# Tuning an antibody against a helix-turn-helix regulator

The target was a helix-turn-helix transcriptional regulator from Alkalicoccobacillus: MYQITEPETPFAQFLSQHEITQQRMANMCGVSRETVRRLCKEDREPSVRSARRIIITLQDMDYKVDFDTFWDL

The starting antibody Fv, numbered sequentially along each chain: VH: EVQLVESGGGLVQPGGSLRLSCAASGFLIEDYFMSWVRQAPGKGLEWVSVIKFDDETKYADSVKGRFTISRHNSKNTLYLQMNSLRAEDTAVYYCARYNLAFDVWGQGTTVTVSS VL: DIVMTQSPSFLSASVGDRVTITCRASQGIGYNLAWYQQKPGKAPKLLIYAADDLQSGVPSRFSGSGSGTEFTLTISSLQPEDFATYYCQQSYYGPPYTFGQGTKLEIK

Co-folded model of the target and the binder:
């Protein structure tokens, strides 16, 4: 039985739904492309600093998101 | 070097019109939210308008219907068209780049609305 | 609109003092708070974004803290060049962006 690829994280689903590339997200919020890539593939919480930057950036774009939109508290 | 340079300020009568320009260098304005922020003499900072990546625009209530923000991406230039000017629009107008905060500012251009 | 209220509006302090400026938001704004310094006749300069992130090139004597409705800017050892007006600014869910009324810092 072949393993289905990693389930898409809520953050990855959001970026895909709104057509935001990982590179654009990284540029807008001042975190590395690798950090964005990891957050898209792994069900892990970001660092406090990265989370703040990501959430602020998306709220600046008028998306109604908070930390618990993407990550368990 | 990242730089913003405003121009087009001056003296204008109430009810008049004026167009401000902001030339950007060292980055592409199409990659950022771009804003105008003003400061009346002796007063604090007041946000005026923003243009977003997709050319969606937002305005402070005090200028809605009178001011129009726009940009010309191939000239890398931001504009503010100001119509129906009032005395309370008298201020230094700053062009500012928004990226998590207003991280790049021009030196401002002065608009004086006086009879 | 989210109202930002700074305290104090005016502050006089000596070189070497620790200075604290407070900014209060009329509703919770998470960490969506920036601090600016403005000297007479000059454009504002970004000091702190995201409540406590120091902007590149800003001296480490500047620091930010707080979340929700109350935020502070601290200058750990005041220098003569820190003589300026300081503004906080919120960006919670984008525009309208609102600034505090400013805090004028004078050196005794």
């Amino acid at each position: 039985m072949y393993q289905i690829t990693e389930p898409e994280t809520p953050f990855a689903q959001f970026l895909s739904q709104h057509e935001i590339t990982q590179q654009r997200m990284a540029n807008m919020c001042g975190v590395s492309r690798e950090t964005v890539r990891r957050l898209c593939k792994e069900d892990r919480e970001p660092s406090v600093r990265s989370a703040r930057r990501i959430i602020i950036t998306l709220q600046d774009m008028d998306y109604k998101v908070d930390f618990d939109t993407f990550w368990d508290l | 070097e990242v730089q913003l340079v405003e121009s087009g300020g001056g003296l204008v009568q109430p009810g008049g019109s004026l167009r401000l320009s902001c030339a950007a260098s060292g980055f592409l304005i199409e990659d950022y939210f771009m804003s105008w922020v003003r400061q009346a003499p002796g007063k604090g900072l007041e946000w005026v308008s923003v243009i977003k990546f997709d050319d969606e625009t937002k305005y402070a209530d005090s200028v809605k219907g009178r001011f129009t923000i726009s940009r010309h991406n191939s000239k890398n230039t931001l504009y503010l068209q100001m119509n129906s000017l009032r005395a309370e629009d008298t201020a230094v107008y700053y062009c500012a780049r928004y990226n998590l905060a207003f991280d790049v500012w021009g030196q401002g251009t002065t608009v004086t609305v006086s009879s | 609109d989210i109202v930002m209220t700074q305290s104090p509006s005016f502050l006089s302090a000596s070189v070497g003092d620790r200075v604290t400026i407070t900014c209060r938001a009329s509703q919770g704004i998470g960490y969506n708070l920036a601090w600016y310094q403005q000297k007479p006749g000059k454009a504002p300069k970004l000091l702190i974004y995201a409540a406590d992130d120091l902007q590149s090139g800003v001296p480490s004597r500047f620091s930010g803290s707080g979340s929700g409705t109350e935020f502070t800017l601290t200058i750990s050892s005041l220098q003569p060049e820190d003589f300026a007006t300081y503004y906080c600014q919120q960006s919670y869910y984008g525009p309208p962006y609102t600034f505090g009324q400013g805090t004028k810092l004078e050196i005794k």

Every structure and binding outcome here was computed, not measured.

## 1. Light 32 and 92

With light asparagine 32 changed to tyrosine and light tyrosine 92 to phenylalanine, predicted affinity fell sharply. In CDR-L1, Asn32 had rested against target Ile56 and hydrogen-bonded to Gln59, which Tyr92 in CDR-L3 also touched. The variant could not be placed reliably on the target, and neither change could be singled out.

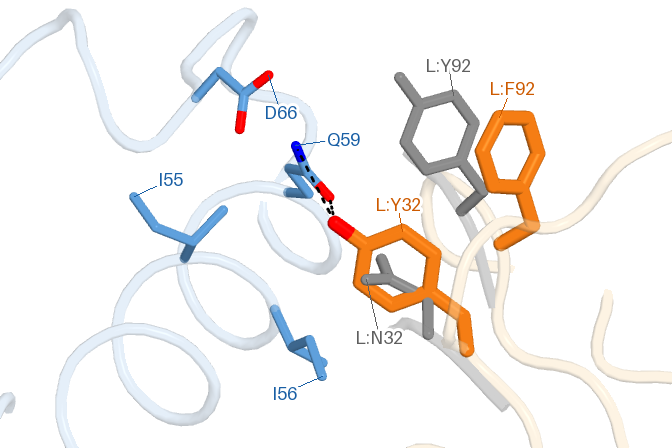
Light asparagine 32 to tyrosine and tyrosine 92 to phenylalanine near target Ile56 and Gln59, with old side chains gray, new ones orange and target residues blue. The close-ups each come from a single predicted structure, whose polar contacts are dashed; the text counts only contacts that most of the models share.

## 2. Heavy 99

Changing heavy asparagine 99 to arginine improved predicted binding, and this variant became the incumbent. Both CDR-H3 side chains only grazed target Asn27 and Met28, with arginine also brushing Gly30. The benefit may have been indirect: heavy Glu30 gained a backbone hydrogen bond to target Arg24, heavy Asp31 formed a salt bridge with it, and heavy Tyr32 settled against target Asn27.

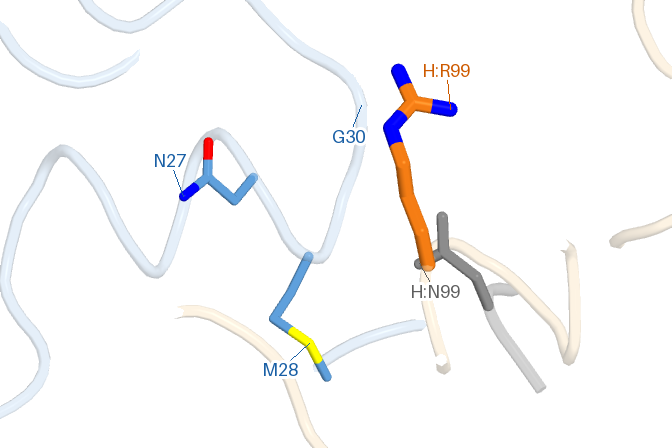
Heavy asparagine 99 to arginine beside target Asn27, Met28 and Gly30.

## 3. Heavy 99 and light 92

Next came heavy arginine 99 to histidine with light tyrosine 92 to histidine, giving a looser predicted binder than the incumbent. His99 hydrogen-bonded to the backbone of target Asn27 and leaned on Met28, while light 92 stayed marginal. However, heavy Tyr32 lost both target residues, perhaps outweighing the new bond.

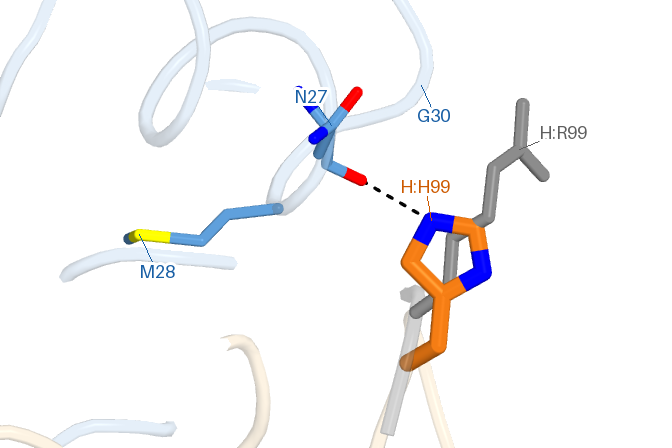
Heavy arginine 99 to histidine beside target Asn27, Met28 and Gly30.

## 4. Heavy 103

Heavy aspartate 103 to serine, against the incumbent: weaker in the prediction. Neither residue made lasting contact with the target, yet heavy Glu30 and Tyr32 lost their holds on it. The aspartate may have supported the shape of CDR-H3.

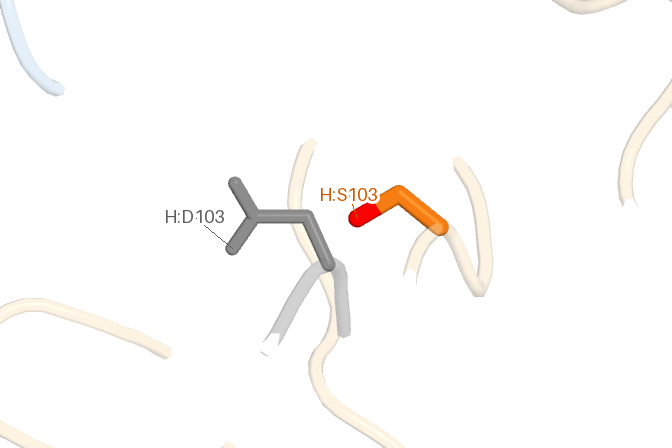
Heavy aspartate 103 to serine, with no target residue near enough to draw.

## 5. Light 93 and 94

When the binder carried light tyrosine 93 to phenylalanine and glycine 94 to serine, its predicted affinity fell. Both original CDR-L3 residues had made backbone-to-backbone hydrogen bonds with target Gln59. These vanished, as did packing against target Tyr63, and a new bond from Ser94 to target Asp62 apparently did not compensate.

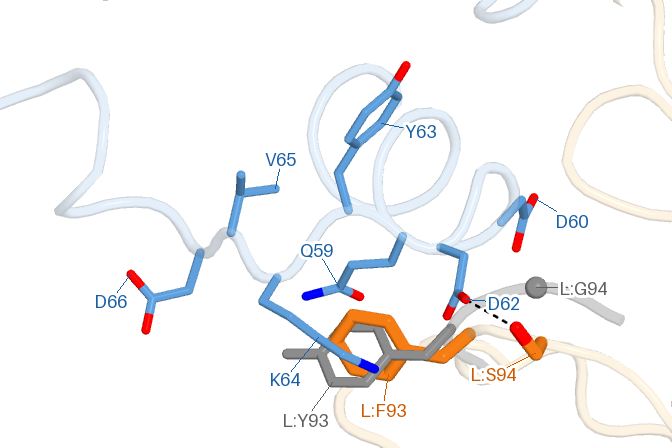
Light tyrosine 93 to phenylalanine and glycine 94 to serine near target Gln59, Asp62, Tyr63 and Lys64.

## 6. Heavy 98

Changing heavy tyrosine 98 to tryptophan did essentially nothing to predicted binding, so tyrosine stayed. The larger CDR-H3 ring still lay against target Met28 and Asp60 but lost the hydrogen bond to Asp60. Aromatic packing seemed to matter more here than the hydroxyl.

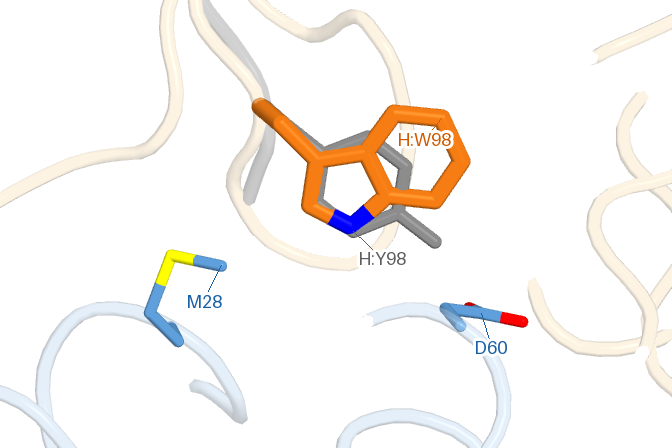
Heavy tyrosine 98 to tryptophan beside target Met28 and Asp60.

## 7. Light 32

Light asparagine 32 to leucine produced a much looser predicted binder. Leucine kept the contact with target Ile56 but could not reproduce the incumbent's hydrogen bonds to Gln59 and Asp60. Together with the first variant, this suggested that this stretch of target helix needed a compact polar partner.

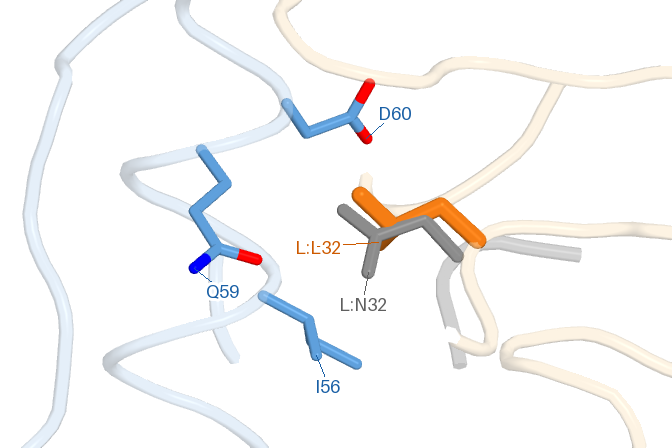
Light asparagine 32 to leucine beside target Ile56, Gln59 and Asp60.

## 8. Light 91 and 94

Light serine 91 to tyrosine plus glycine 94 to serine, against the incumbent: weaker predicted binding. Ser91 had hydrogen-bonded to target Asp60, whereas the bulky tyrosine lay against Ile56 instead. Ser94 touched target Asp62 and again lacked glycine's backbone bond to Gln59. Either loss could have contributed.

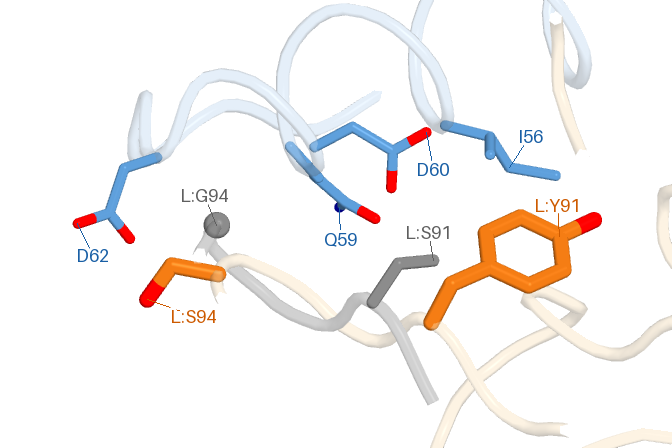
Light serine 91 to tyrosine and glycine 94 to serine near target Ile56, Gln59, Asp60 and Asp62.

## 9. Heavy 33 and 52

With heavy phenylalanine 33 changed to asparagine and lysine 52 to isoleucine, predicted affinity held steady, and the incumbent remained. In CDR-H1, Asn33 kept contact with target Met61 but not Met28. In CDR-H2, Ile52 gave up lysine's faint contacts with target Met61 and Asp62. New packing between heavy Phe53 and target Ile20 may have offset these losses.

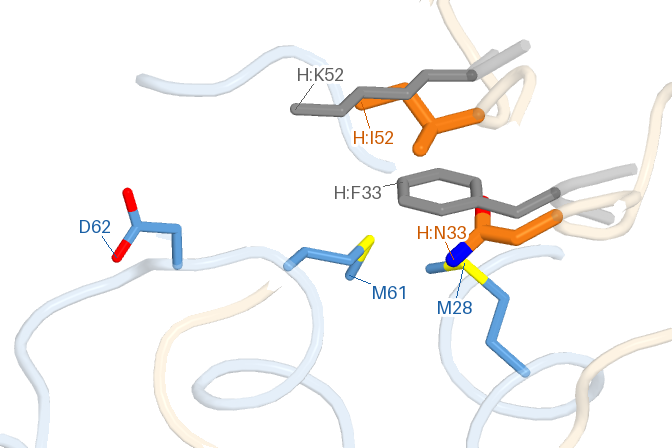
Heavy phenylalanine 33 to asparagine and lysine 52 to isoleucine near target Met28, Met61 and Asp62.

## 10. Light 91 and 97

Changing light serine 91 to proline and tyrosine 97 to arginine reduced predicted binding. Both original CDR-L3 residues had hydrogen-bonded to target Asp60, Tyr97 to its backbone. Neither replacement engaged the target steadily, so a positive charge offered no evident substitute for well-placed hydroxyls.

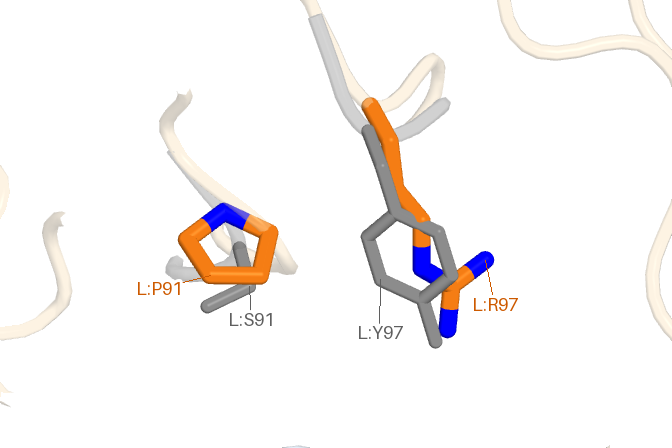
Light serine 91 to proline and tyrosine 97 to arginine, with the old binder overlaid on the new pose and no target residue near enough to draw.

## 11. Heavy 30 and 56

Heavy glutamate 30 to aspartate with glutamate 56 to lysine gave a binder predicted to be about as tight as the incumbent, and neither change was kept. The hydrogen bond from heavy 30 to target Arg24 involved backbone and survived the shorter side chain. Heavy 56 had no stable target contact with either charge.

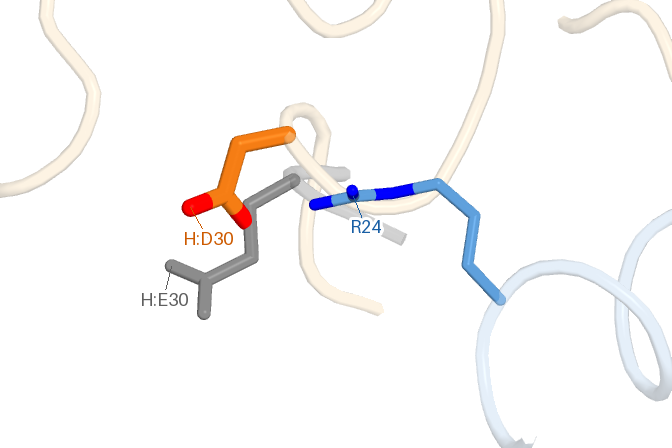
Heavy glutamate 30 to aspartate beside target Arg24.

## 12. Light 95

Light proline 95 to alanine, against the incumbent: equivalent in the prediction, and not adopted. Proline had skimmed target Asp60, and alanine skimmed Asp62. Contacts shifted elsewhere, but CDR-L3 apparently did not depend on proline's rigidity here.

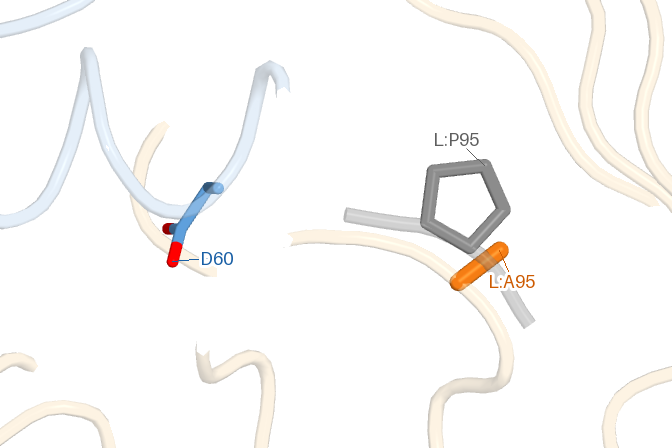
Light proline 95 to alanine near target Asp60.

## 13. Heavy 32

Once heavy tyrosine 32 became glycine, predicted affinity dropped. The CDR-H1 ring had covered target Asn27 and Met28, and glycine had no side chain to replace it. Heavy Tyr98 and Leu100 also lost their holds on target Met28, suggesting that the ring helped seat its neighbours.

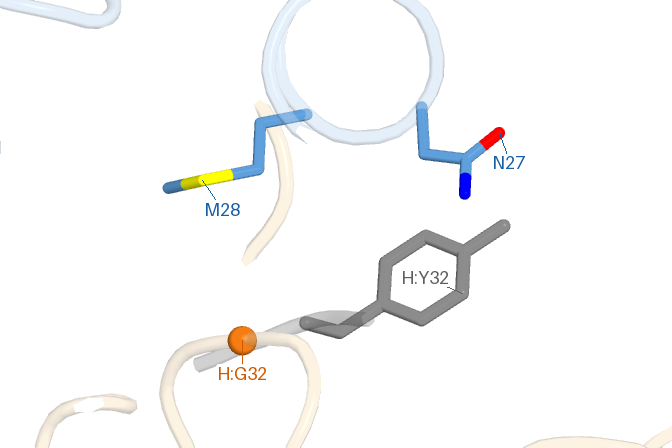
Heavy tyrosine 32 to glycine beside target Asn27 and Met28.

## 14. Heavy 32 and 99

Changing heavy tyrosine 32 to proline and arginine 99 to phenylalanine lowered predicted binding. Pro32 made no lasting contact, while Phe99 took up packing against target Asn27 and Met28. A ring supplied from CDR-H3 thus seemed unable to stand in for Tyr32, though losing arginine may also have mattered.

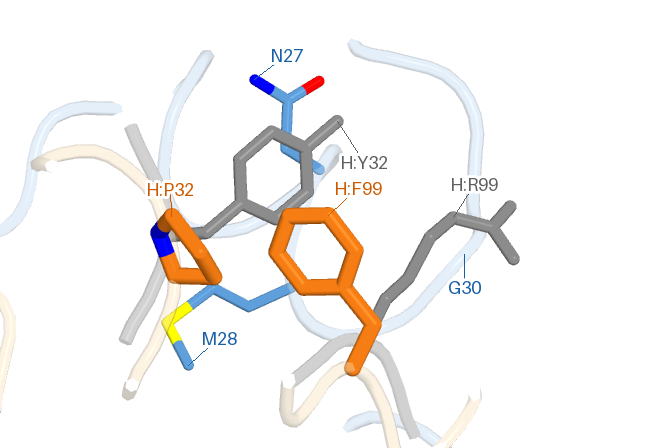
Heavy tyrosine 32 to proline and arginine 99 to phenylalanine near target Asn27, Met28 and Gly30.

## 15. Heavy 99 and light 95

Heavy arginine 99 to glutamine with light proline 95 to lysine yielded a looser predicted binder. Gln99 hydrogen-bonded to the backbone of target Asn27, and Lys95 found no steady partner. Heavy Tyr32, Tyr98 and Leu100 all lost interactions with target Met28. As with histidine, a direct bond from heavy 99 came with poorer packing nearby.

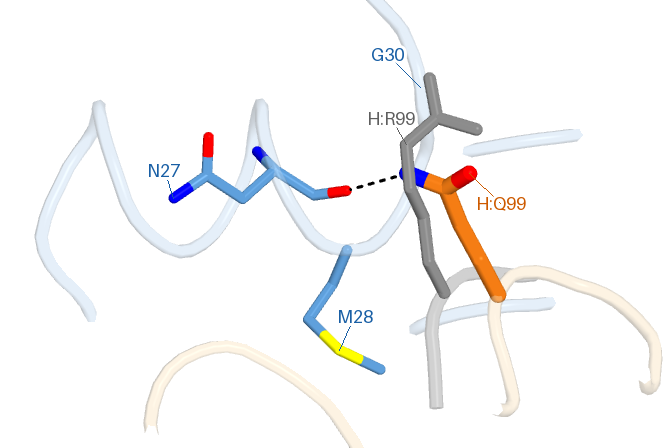
Heavy arginine 99 to glutamine beside target Asn27, Met28 and Gly30.

## 16. Heavy 33 and light 91

Heavy phenylalanine 33 to tyrosine plus light serine 91 to threonine, against the incumbent: much stronger predicted binding, and both changes were kept. Tyr33 still lay against target Met28 and Met61, and Thr91 preserved the hydrogen bond to Asp60. Elsewhere, heavy Lys52 gained a salt bridge with target Asp62, and heavy Tyr98 reached target Thr57.

The added hydroxyl and methyl may have refined the fit, but neither was tested alone. That salt bridge had also appeared in weaker variants, so the contacts did not fully explain the gain.

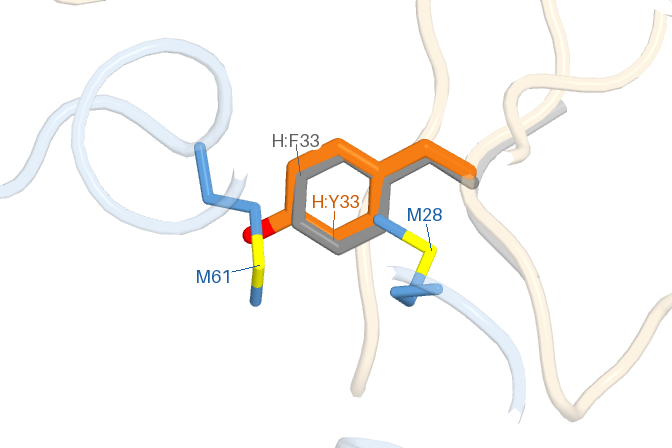
Heavy phenylalanine 33 to tyrosine beside target Met28 and Met61.

## What the predictions favor

The best design combined heavy Arg99, heavy Tyr33 and light Thr91, and was predicted to bind far better than the start: VH: EVQLVESGGGLVQPGGSLRLSCAASGFLIEDYYMSWVRQAPGKGLEWVSVIKFDDETKYADSVKGRFTISRHNSKNTLYLQMNSLRAEDTAVYYCARYRLAFDVWGQGTTVTVSS VL: DIVMTQSPSFLSASVGDRVTITCRASQGIGYNLAWYQQKPGKAPKLLIYAADDLQSGVPSRFSGSGSGTEFTLTISSLQPEDFATYYCQQTYYGPPYTFGQGTKLEIK

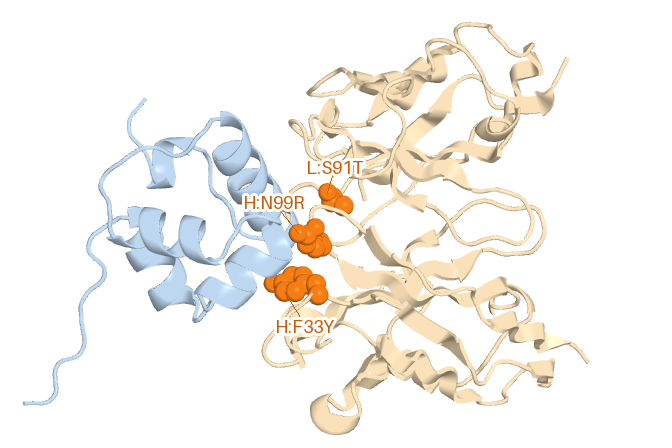
The final complex, with the target pale blue, the binder pale orange and side chains that differ from the start as orange spheres.

Around target Asn27, Met28 and Met61, the predictions favor aromatic cover: tyrosines at heavy 32 and 33, Phe53, and tyrosine or tryptophan at heavy 98. Heavy Leu100 adds a backbone bond to target Met28, and arginine is preferred at heavy 99 despite its slight contact.

Target Gln59 and Asp60 call for precise hydrogen bonding: asparagine at light 32, a small hydroxyl side chain at light 91, light Tyr97, and the backbone of light Tyr93 and Gly94. Complementary charges complete the modelled interface, with heavy Asp31 meeting target Arg24, light Asp52 and Asp53 meeting target Arg52 and Arg49, and heavy Lys52 meeting target Asp62.

The predictions argue against hydrophobic or bulky replacements at light 32 and 91, removing the ring at heavy 32, and swapping heavy Asp103 for serine. Serine at light 94 is also suspect, though it was only tried alongside other changes.